User: The target is the flagellar protein FlgN from Oscillospiraceae: MDIRILEELLLKERLLYVKLSEFEDLTRQLGEALDRRDEISVQMLLNMRGEPANQLQEADGQLRRRLLELPEEDAIRARELLEGGEQQGPEEAALCAQVKQNQRLLRRCREMDKHISVRMGGNKSFYKKYR

The starting nanobody is: QVQLVESGGGVVQPGRSLRLSCAASGFIFLLYAMGWYRQAPGKQRELVARISYNGASTNYADSVKGRFTISRDNSKNTMYLQMNSLKPEDTAVYYCAAEGPFLYGGYRRHWGQGTQVTVSS

Predicted complex (target, then binder):
Amino acid sequence: MDIRILEELLLKERLLYVKLSEFEDLTRQLGEALDRRDEISVQMLLNMRGEPANQLQEADGQLRRRLLELPEEDAIRARELLEGGEQQGPEEAALCAQVKQNQRLLRRCREMDKHISVRMGGNKSFYKKYR
Amino acid sequence: QVQLVESGGGVVQPGRSLRLSCAASGFIFLLYAMGWYRQAPGKQRELVARISYNGASTNYADSVKGRFTISRDNSKNTMYLQMNSLKPEDTAVYYCAAEGPFLYGGYRRHWGQGTQVTVSS
């Protein structure tokens, strides 16, 4: 695969990291607002997560569209790397490391969101209005 | 653990309507594209409808365009399929599916258990 393609993918994965970090921060704040039962902040933070979520999906969509523009062989390899596949040479190392970093961050977001969903589901009268 | 639970299936006469629901948990619903697939006996599972994470983009199989409407409510972590003007060829098990960004392993779809829809006289 052309190293310029790998560098392009790395740049896109770094942009995903930035947007995922913004989403993670809001999800953390939402968990804290729930812990203190701050109803106003819970509503505000639920709404605020929409913008970084939009930006994450736009960046991921651009990445998916870029793969369609690549030669079939390169698209297959790129997909393997972006899904967390192992590097096959030193030129792939930076991209593989960034993908793994993004996957770890997303796992943290998922665990926080899972606990948020359980807490909101457990108080049906309060949280139904804000869901 | 990703869970997708379908409901709303049943037996109905041709020309009637059904509304399917898919309740989702175990993932960040706001970040996932969602879809309905169906599988008739002896057939491969086929896409029926897909909806983007914010609901702004939808895609339908030609066989259901104008009759089926996919929607989602991100405040309830739930996706819906409104099925109007049902025909016998719509008879199938309907599956909820969720597809996340590449960071979740790319194209891996998560599947529900399915709900039976039967359209017959």

Where is the site?

Model: It lies on target helices, where hydrophobic F23, L56, L63 and L106 mix with polar N54, Q57, D60 and R64. Numbering is sequential along each chain. All structures and outcomes here are computed, with no experimental check.

User: Binder Y53, in CDR2, rests against target A53, N54 and Q57, hydrogen-bonding to that asparagine. What does Y to H at position 53 do?

Model: It is predicted to bind far better and becomes the best design so far. H53 keeps those neighbours and the side-chain hydrogen bond, while binder N54 gains one to target N54. The smaller ring may let the loop settle closer.

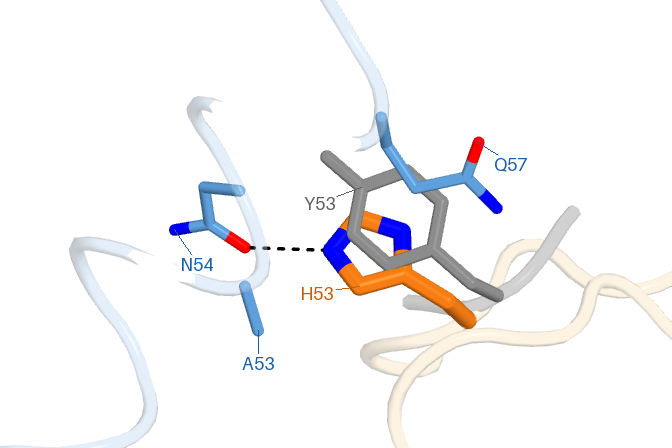
Y (gray) to H (orange) at position 53, with target A53, N54 and Q57 (blue). Each close-up shows one of several predicted models, with close polar atoms joined by dashes; the discussion ignores those that don't recur across predictions.

User: Against those same neighbours, what about H to L at position 53?

Model: That is expected to hurt. L53 touches only target Q57, and the hydrogen bonds to target N54 and Q57 disappear. This patch probably prefers a polar partner.

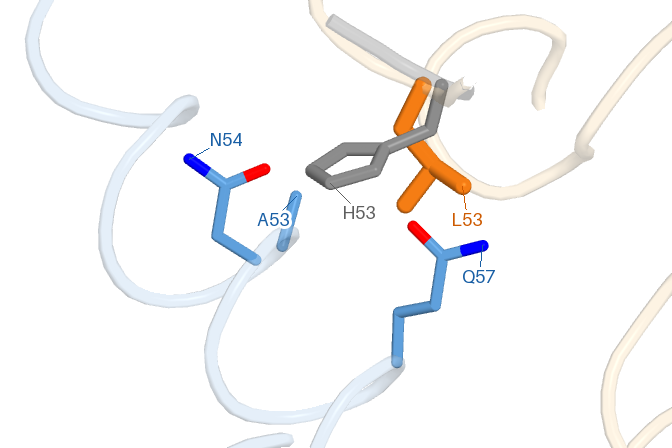
H to L at position 53, with target A53, N54 and Q57.

User: Binder I28 contacts target F23 and C109, F102 target L63 and L67, and L103 target L16. What about I to N at position 28, F to D at 102 and L to Q at 103?

Model: The variant comes out far behind in the prediction, with no reliable placement. Stripping hydrophobic contacts from CDR1 and CDR3 may explain it, though no replacement is isolated.

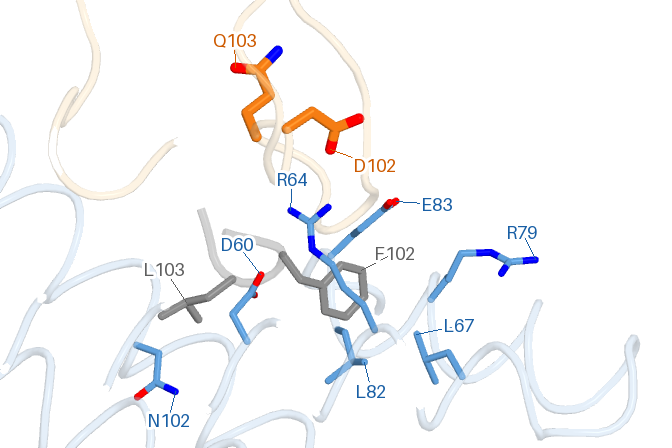
F to D at 102 and L to Q at 103, overlaid on the earlier pose near target D60, R64, L67 and N102.

User: Binder F102 and L103 cover those leucines, and G106 grazes target E83. What about F to R at position 102, L to N at 103 and G to K at 106?

Model: Together they are expected to enhance affinity, and all carry forward. In a shifted pose, R102 forms a salt bridge with target E13, while binder Y104 takes over target L63 and L67 and hydrogen-bonds to D60. N103 and K106 make little contact, so the gain may reflect the whole loop's rearrangement.

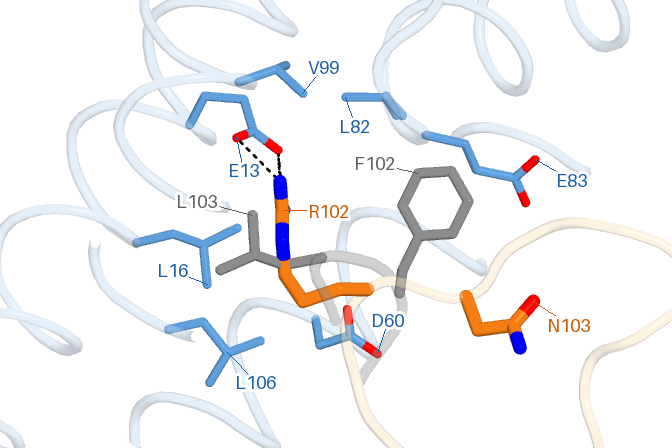
F to R at 102 and L to N at 103, with target E13, L16, D60 and L106.

User: Binder L31 meets target F23, A53 and L56, Y32 brushes target Q57, and Y104 sits as described. What about L to Y at position 31, Y to T at 32 and Y to F at 104?

Model: Predicted binding is far worse. Y31 keeps those neighbours but loses a backbone hydrogen bond to target Q57, and neither T32 nor F104 holds a contact. Removing the hydroxyl at 104 may contribute.

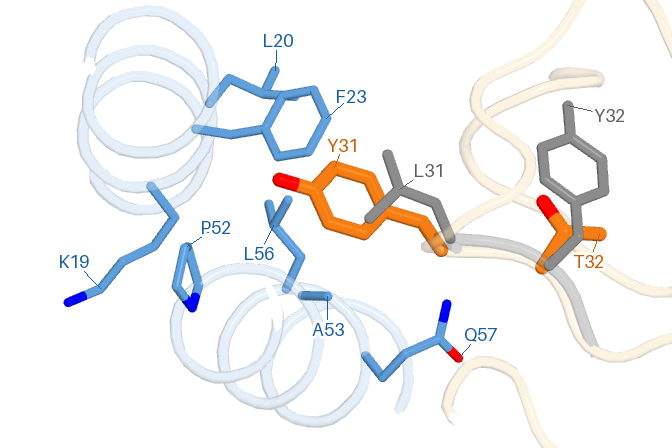
L to Y at 31 and Y to T at 32, with target F23, A53, L56 and Q57.

User: Binder N103 only skims target R64 and E83. How does N to L at position 103 fare?

Model: It comes out behind in the prediction. L103 reaches target L16, but the pose moves and binder Y104 leaves target D60, L63 and L67. In this version of the loop, the new contact apparently costs more than it adds.

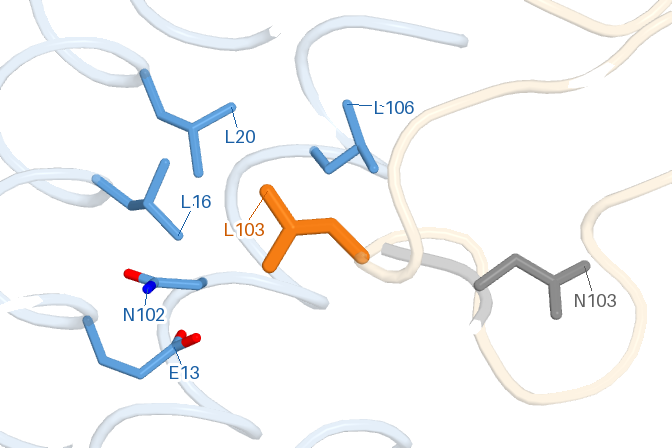
N to L at position 103 near target L16, with the old binder overlaid on the new pose.

User: Binder H53 still lies against target A53, N54 and Q57. And H to S at position 53?

Model: A large drop in affinity is expected. S53 hydrogen-bonds to the backbone of target N54, but the ring's packing is gone and the pose shifts. Serine is probably too small.

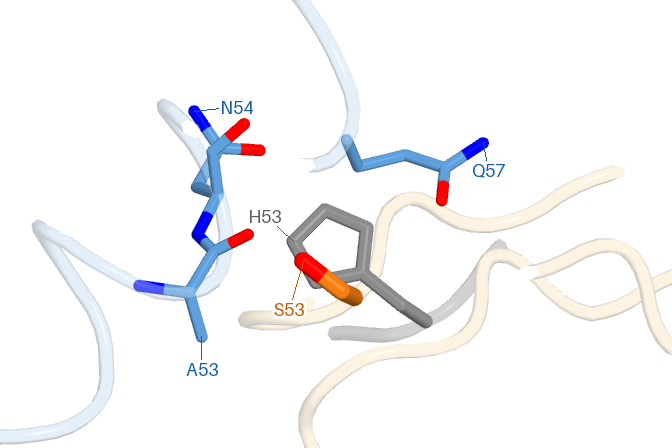
H to S at position 53, with target A53, N54 and Q57.

User: Binder I28 sits against target F23, binder N54 bonds to target N54, and P101 touches target D60. What about I to Y at position 28, N to Y at 54 and P to K at 101?

Model: This variant is predicted to bind far worse. Its placement is uncertain, so contacts cannot explain why. Crowding by the tyrosines or losing proline's stiffness could matter.

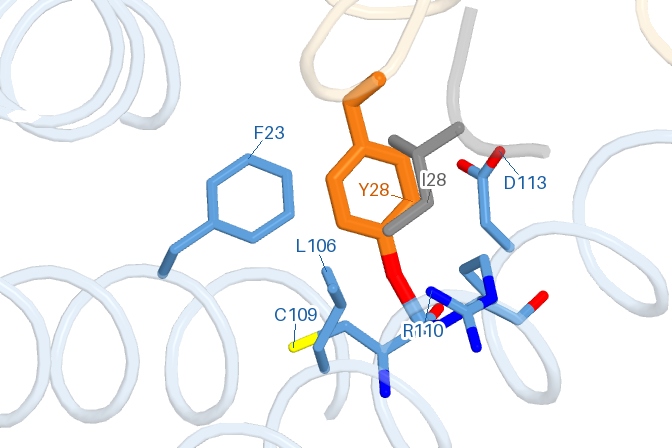
I to Y at position 28, with target F23, C109, R110 and D113.

User: Binder L31 nestles among target F23, A53 and L56. What does L to H at position 31 do?

Model: It is expected to hurt greatly, and no dependable pose emerges. A polar ring probably suits this hydrophobic patch poorly.

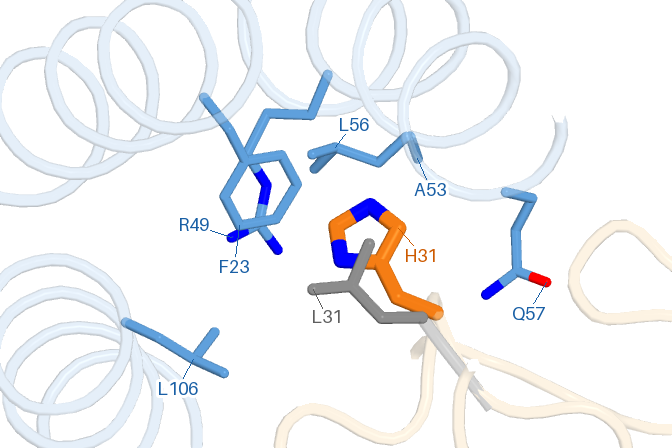
L to H at position 31, overlaid on the earlier pose near target F23, A53 and L56.

User: The backbone of binder G105 hydrogen-bonds to target E83. What about G to E at position 105?

Model: The prediction puts it behind. E105 forms a salt bridge with target R110, but the pose changes and binder Y104 loses target D60, L63 and L67. Glycine's flexibility may help seat the loop.

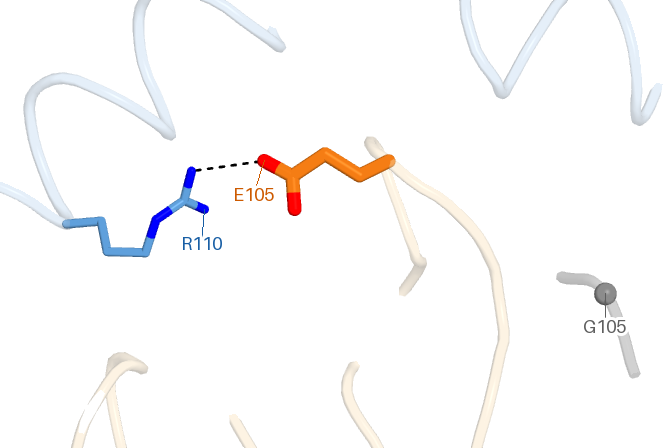
G to E at position 105 near target R110, with the old binder overlaid on the new pose.

User: Binder L30 touches target F23, R49 and A53, R102 pairs with target E13, and R108 has no lasting contact. What about L to I at position 30, R to L at 102 and R to E at 108?

Model: They are expected to reduce affinity. I30 loses target A53, L102 lies against target L56 and D60, and E108 stays unengaged. The lost salt bridge and another displacement of binder Y104 are plausible causes.

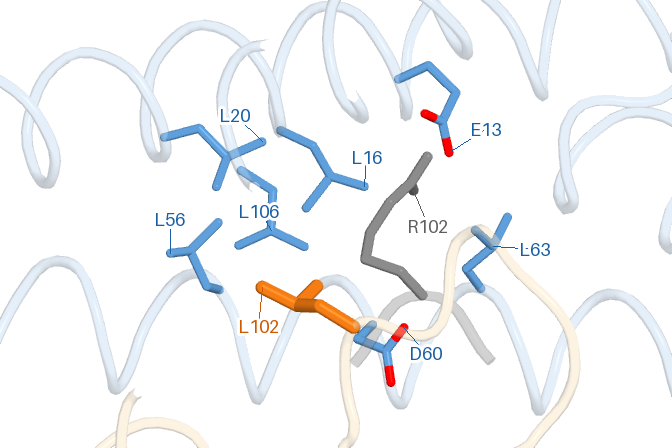
R to L at position 102, with target E13, L56 and D60.

User: Binder H53, R102 and Y104 bond to target N54, E13 and D60, respectively. What about H to R at position 53, R to F at 102 and Y to H at 104?

Model: That combination falls far behind in the prediction. R53 still bonds to target N54, F102 meets target L16, L20 and L106, and H104 retains only target L63 and L82. Polar contacts vanish across all three loops, which may add up.

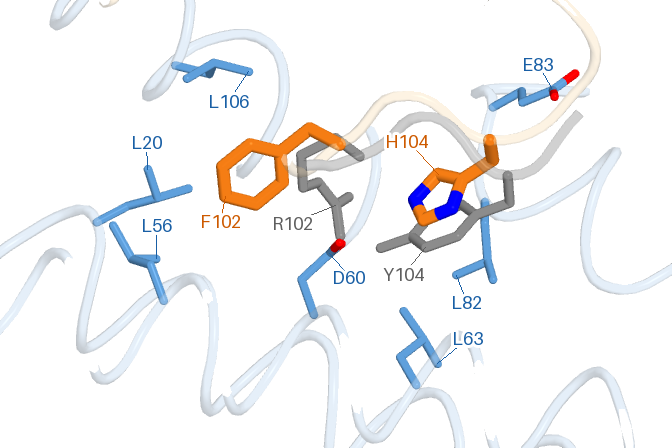
R to F at 102 and Y to H at 104, with target L20, D60, L63 and L82.

User: Binder H53 bonds to target N54 and G105 to target E83, while R108 is free. What about H to Y at position 53, G to D at 105 and R to Y at 108?

Model: Much worse binding is predicted, without a trustworthy pose. Tyrosine at 53 and an acid at 105 each fare poorly in other variants, so both may contribute.

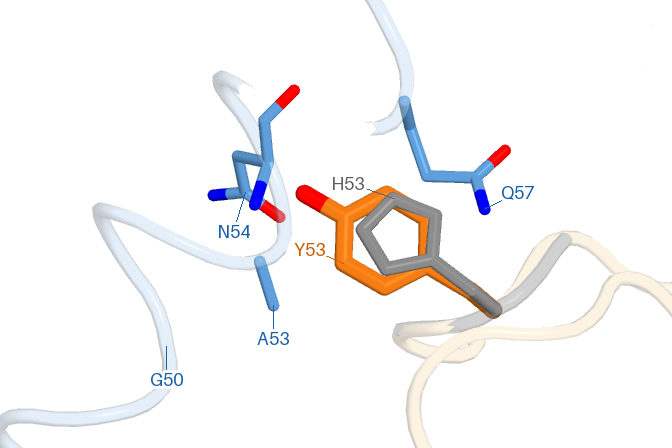
H to Y at position 53, overlaid on the earlier pose near target A53, N54 and Q57.

User: What about H to N at position 53, replacing the ring that bonds to target N54?

Model: It is predicted to bind worse. N53 keeps the same neighbours but bonds to the backbone of target A53 instead. Histidine seems to combine size and bonding geometry best among the residues tried.

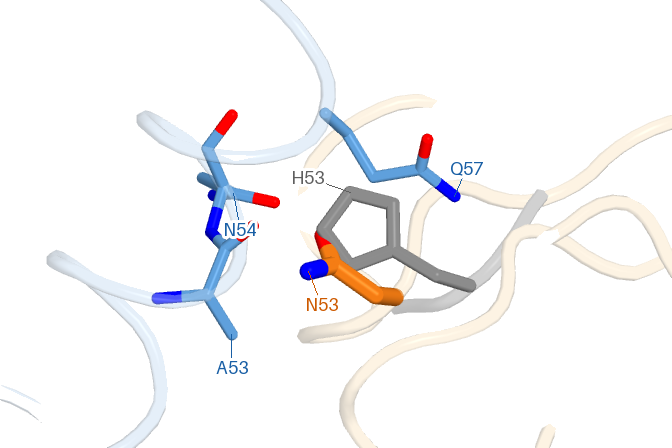
H to N at position 53, with target A53, N54 and Q57.

User: Binder L31 contacts target F23, A53 and L56, R102 pairs with target E13, and N103 hardly engages. What about L to F at position 31, R to F at 102 and N to L at 103?

Model: This comes out ahead in the prediction and becomes the best design so far. The pose shifts: F31 adds target L20 and L106, F102 returns to target L63 and L67, and L103 meets target L20, N102, Q103 and L106. Broader hydrophobic packing probably outweighs the lost E13 salt bridge, though no single replacement can take the credit.

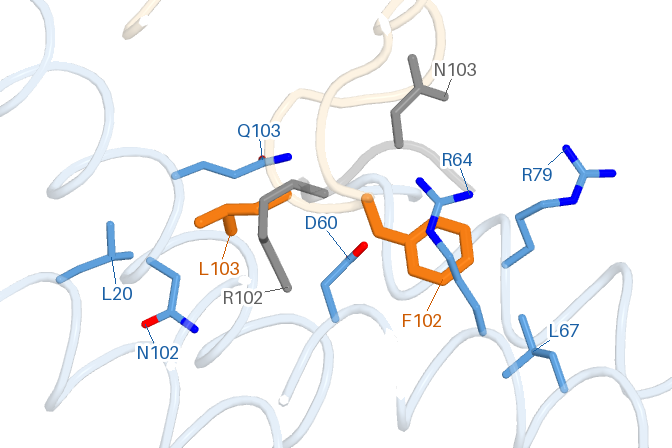
R to F at 102 and N to L at 103, with target L20, R64, L67 and Q103.

User: Binder P101 now rests on target L56 and D60. What does P to W at position 101 do?

Model: It is expected to hurt. W101 keeps both and hydrogen-bonds to target Q57, but binder E99 loses its salt bridge with target R64, and F102 and L103 lose some packing. The bulky ring may distort CDR3.

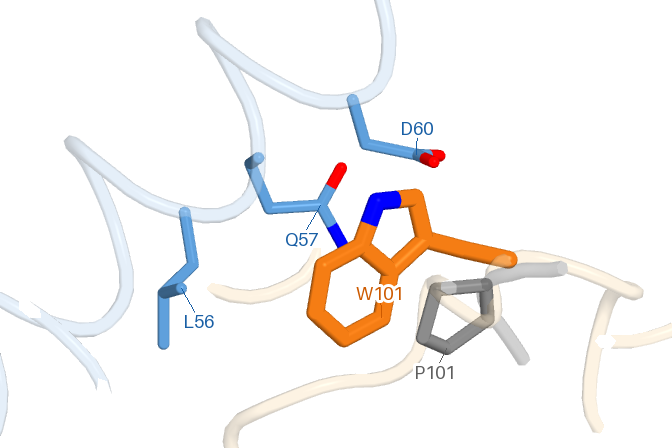
P to W at position 101 near target L56, Q57 and D60, with the old binder overlaid on the new pose.

User: Which design is best overall?

Model: The one differing from the start by L to F at position 31, Y to H at 53 and G to K at 106. It is predicted to bind far better than the start, with a confidently modelled interface.

Its sequence is: QVQLVESGGGVVQPGRSLRLSCAASGFIFLFYAMGWYRQAPGKQRELVARISHNGASTNYADSVKGRFTISRDNSKNTMYLQMNSLKPEDTAVYYCAAEGPFLYGKYRRHWGQGTQVTVSS

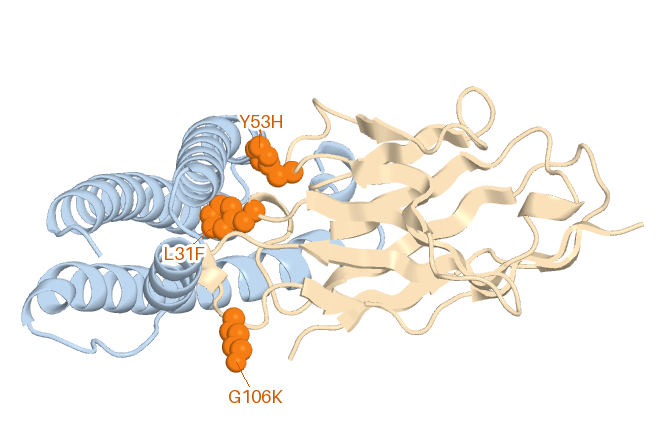
The final complex, with the target pale blue, the binder pale orange and side chains differing from the start as orange spheres.

User: What does this target want from a binder?

Model: The predictions favor hydrophobic I28 and F31 around target F23, and a compact hydrogen-bonding histidine at 53 facing target N54. In CDR3, they favor proline at 101, F102 against target L63 and L67, and L103 against target L20 and L106, with acidic E99 beside target R64. Positions 102 to 104 appear coupled, since leucine at 103 is disfavored in the R102 loop.

They argue against polar residues in the patch around target F23, much larger or smaller side chains at 53, and new contacts at 101 or 105 that unseat their neighbours.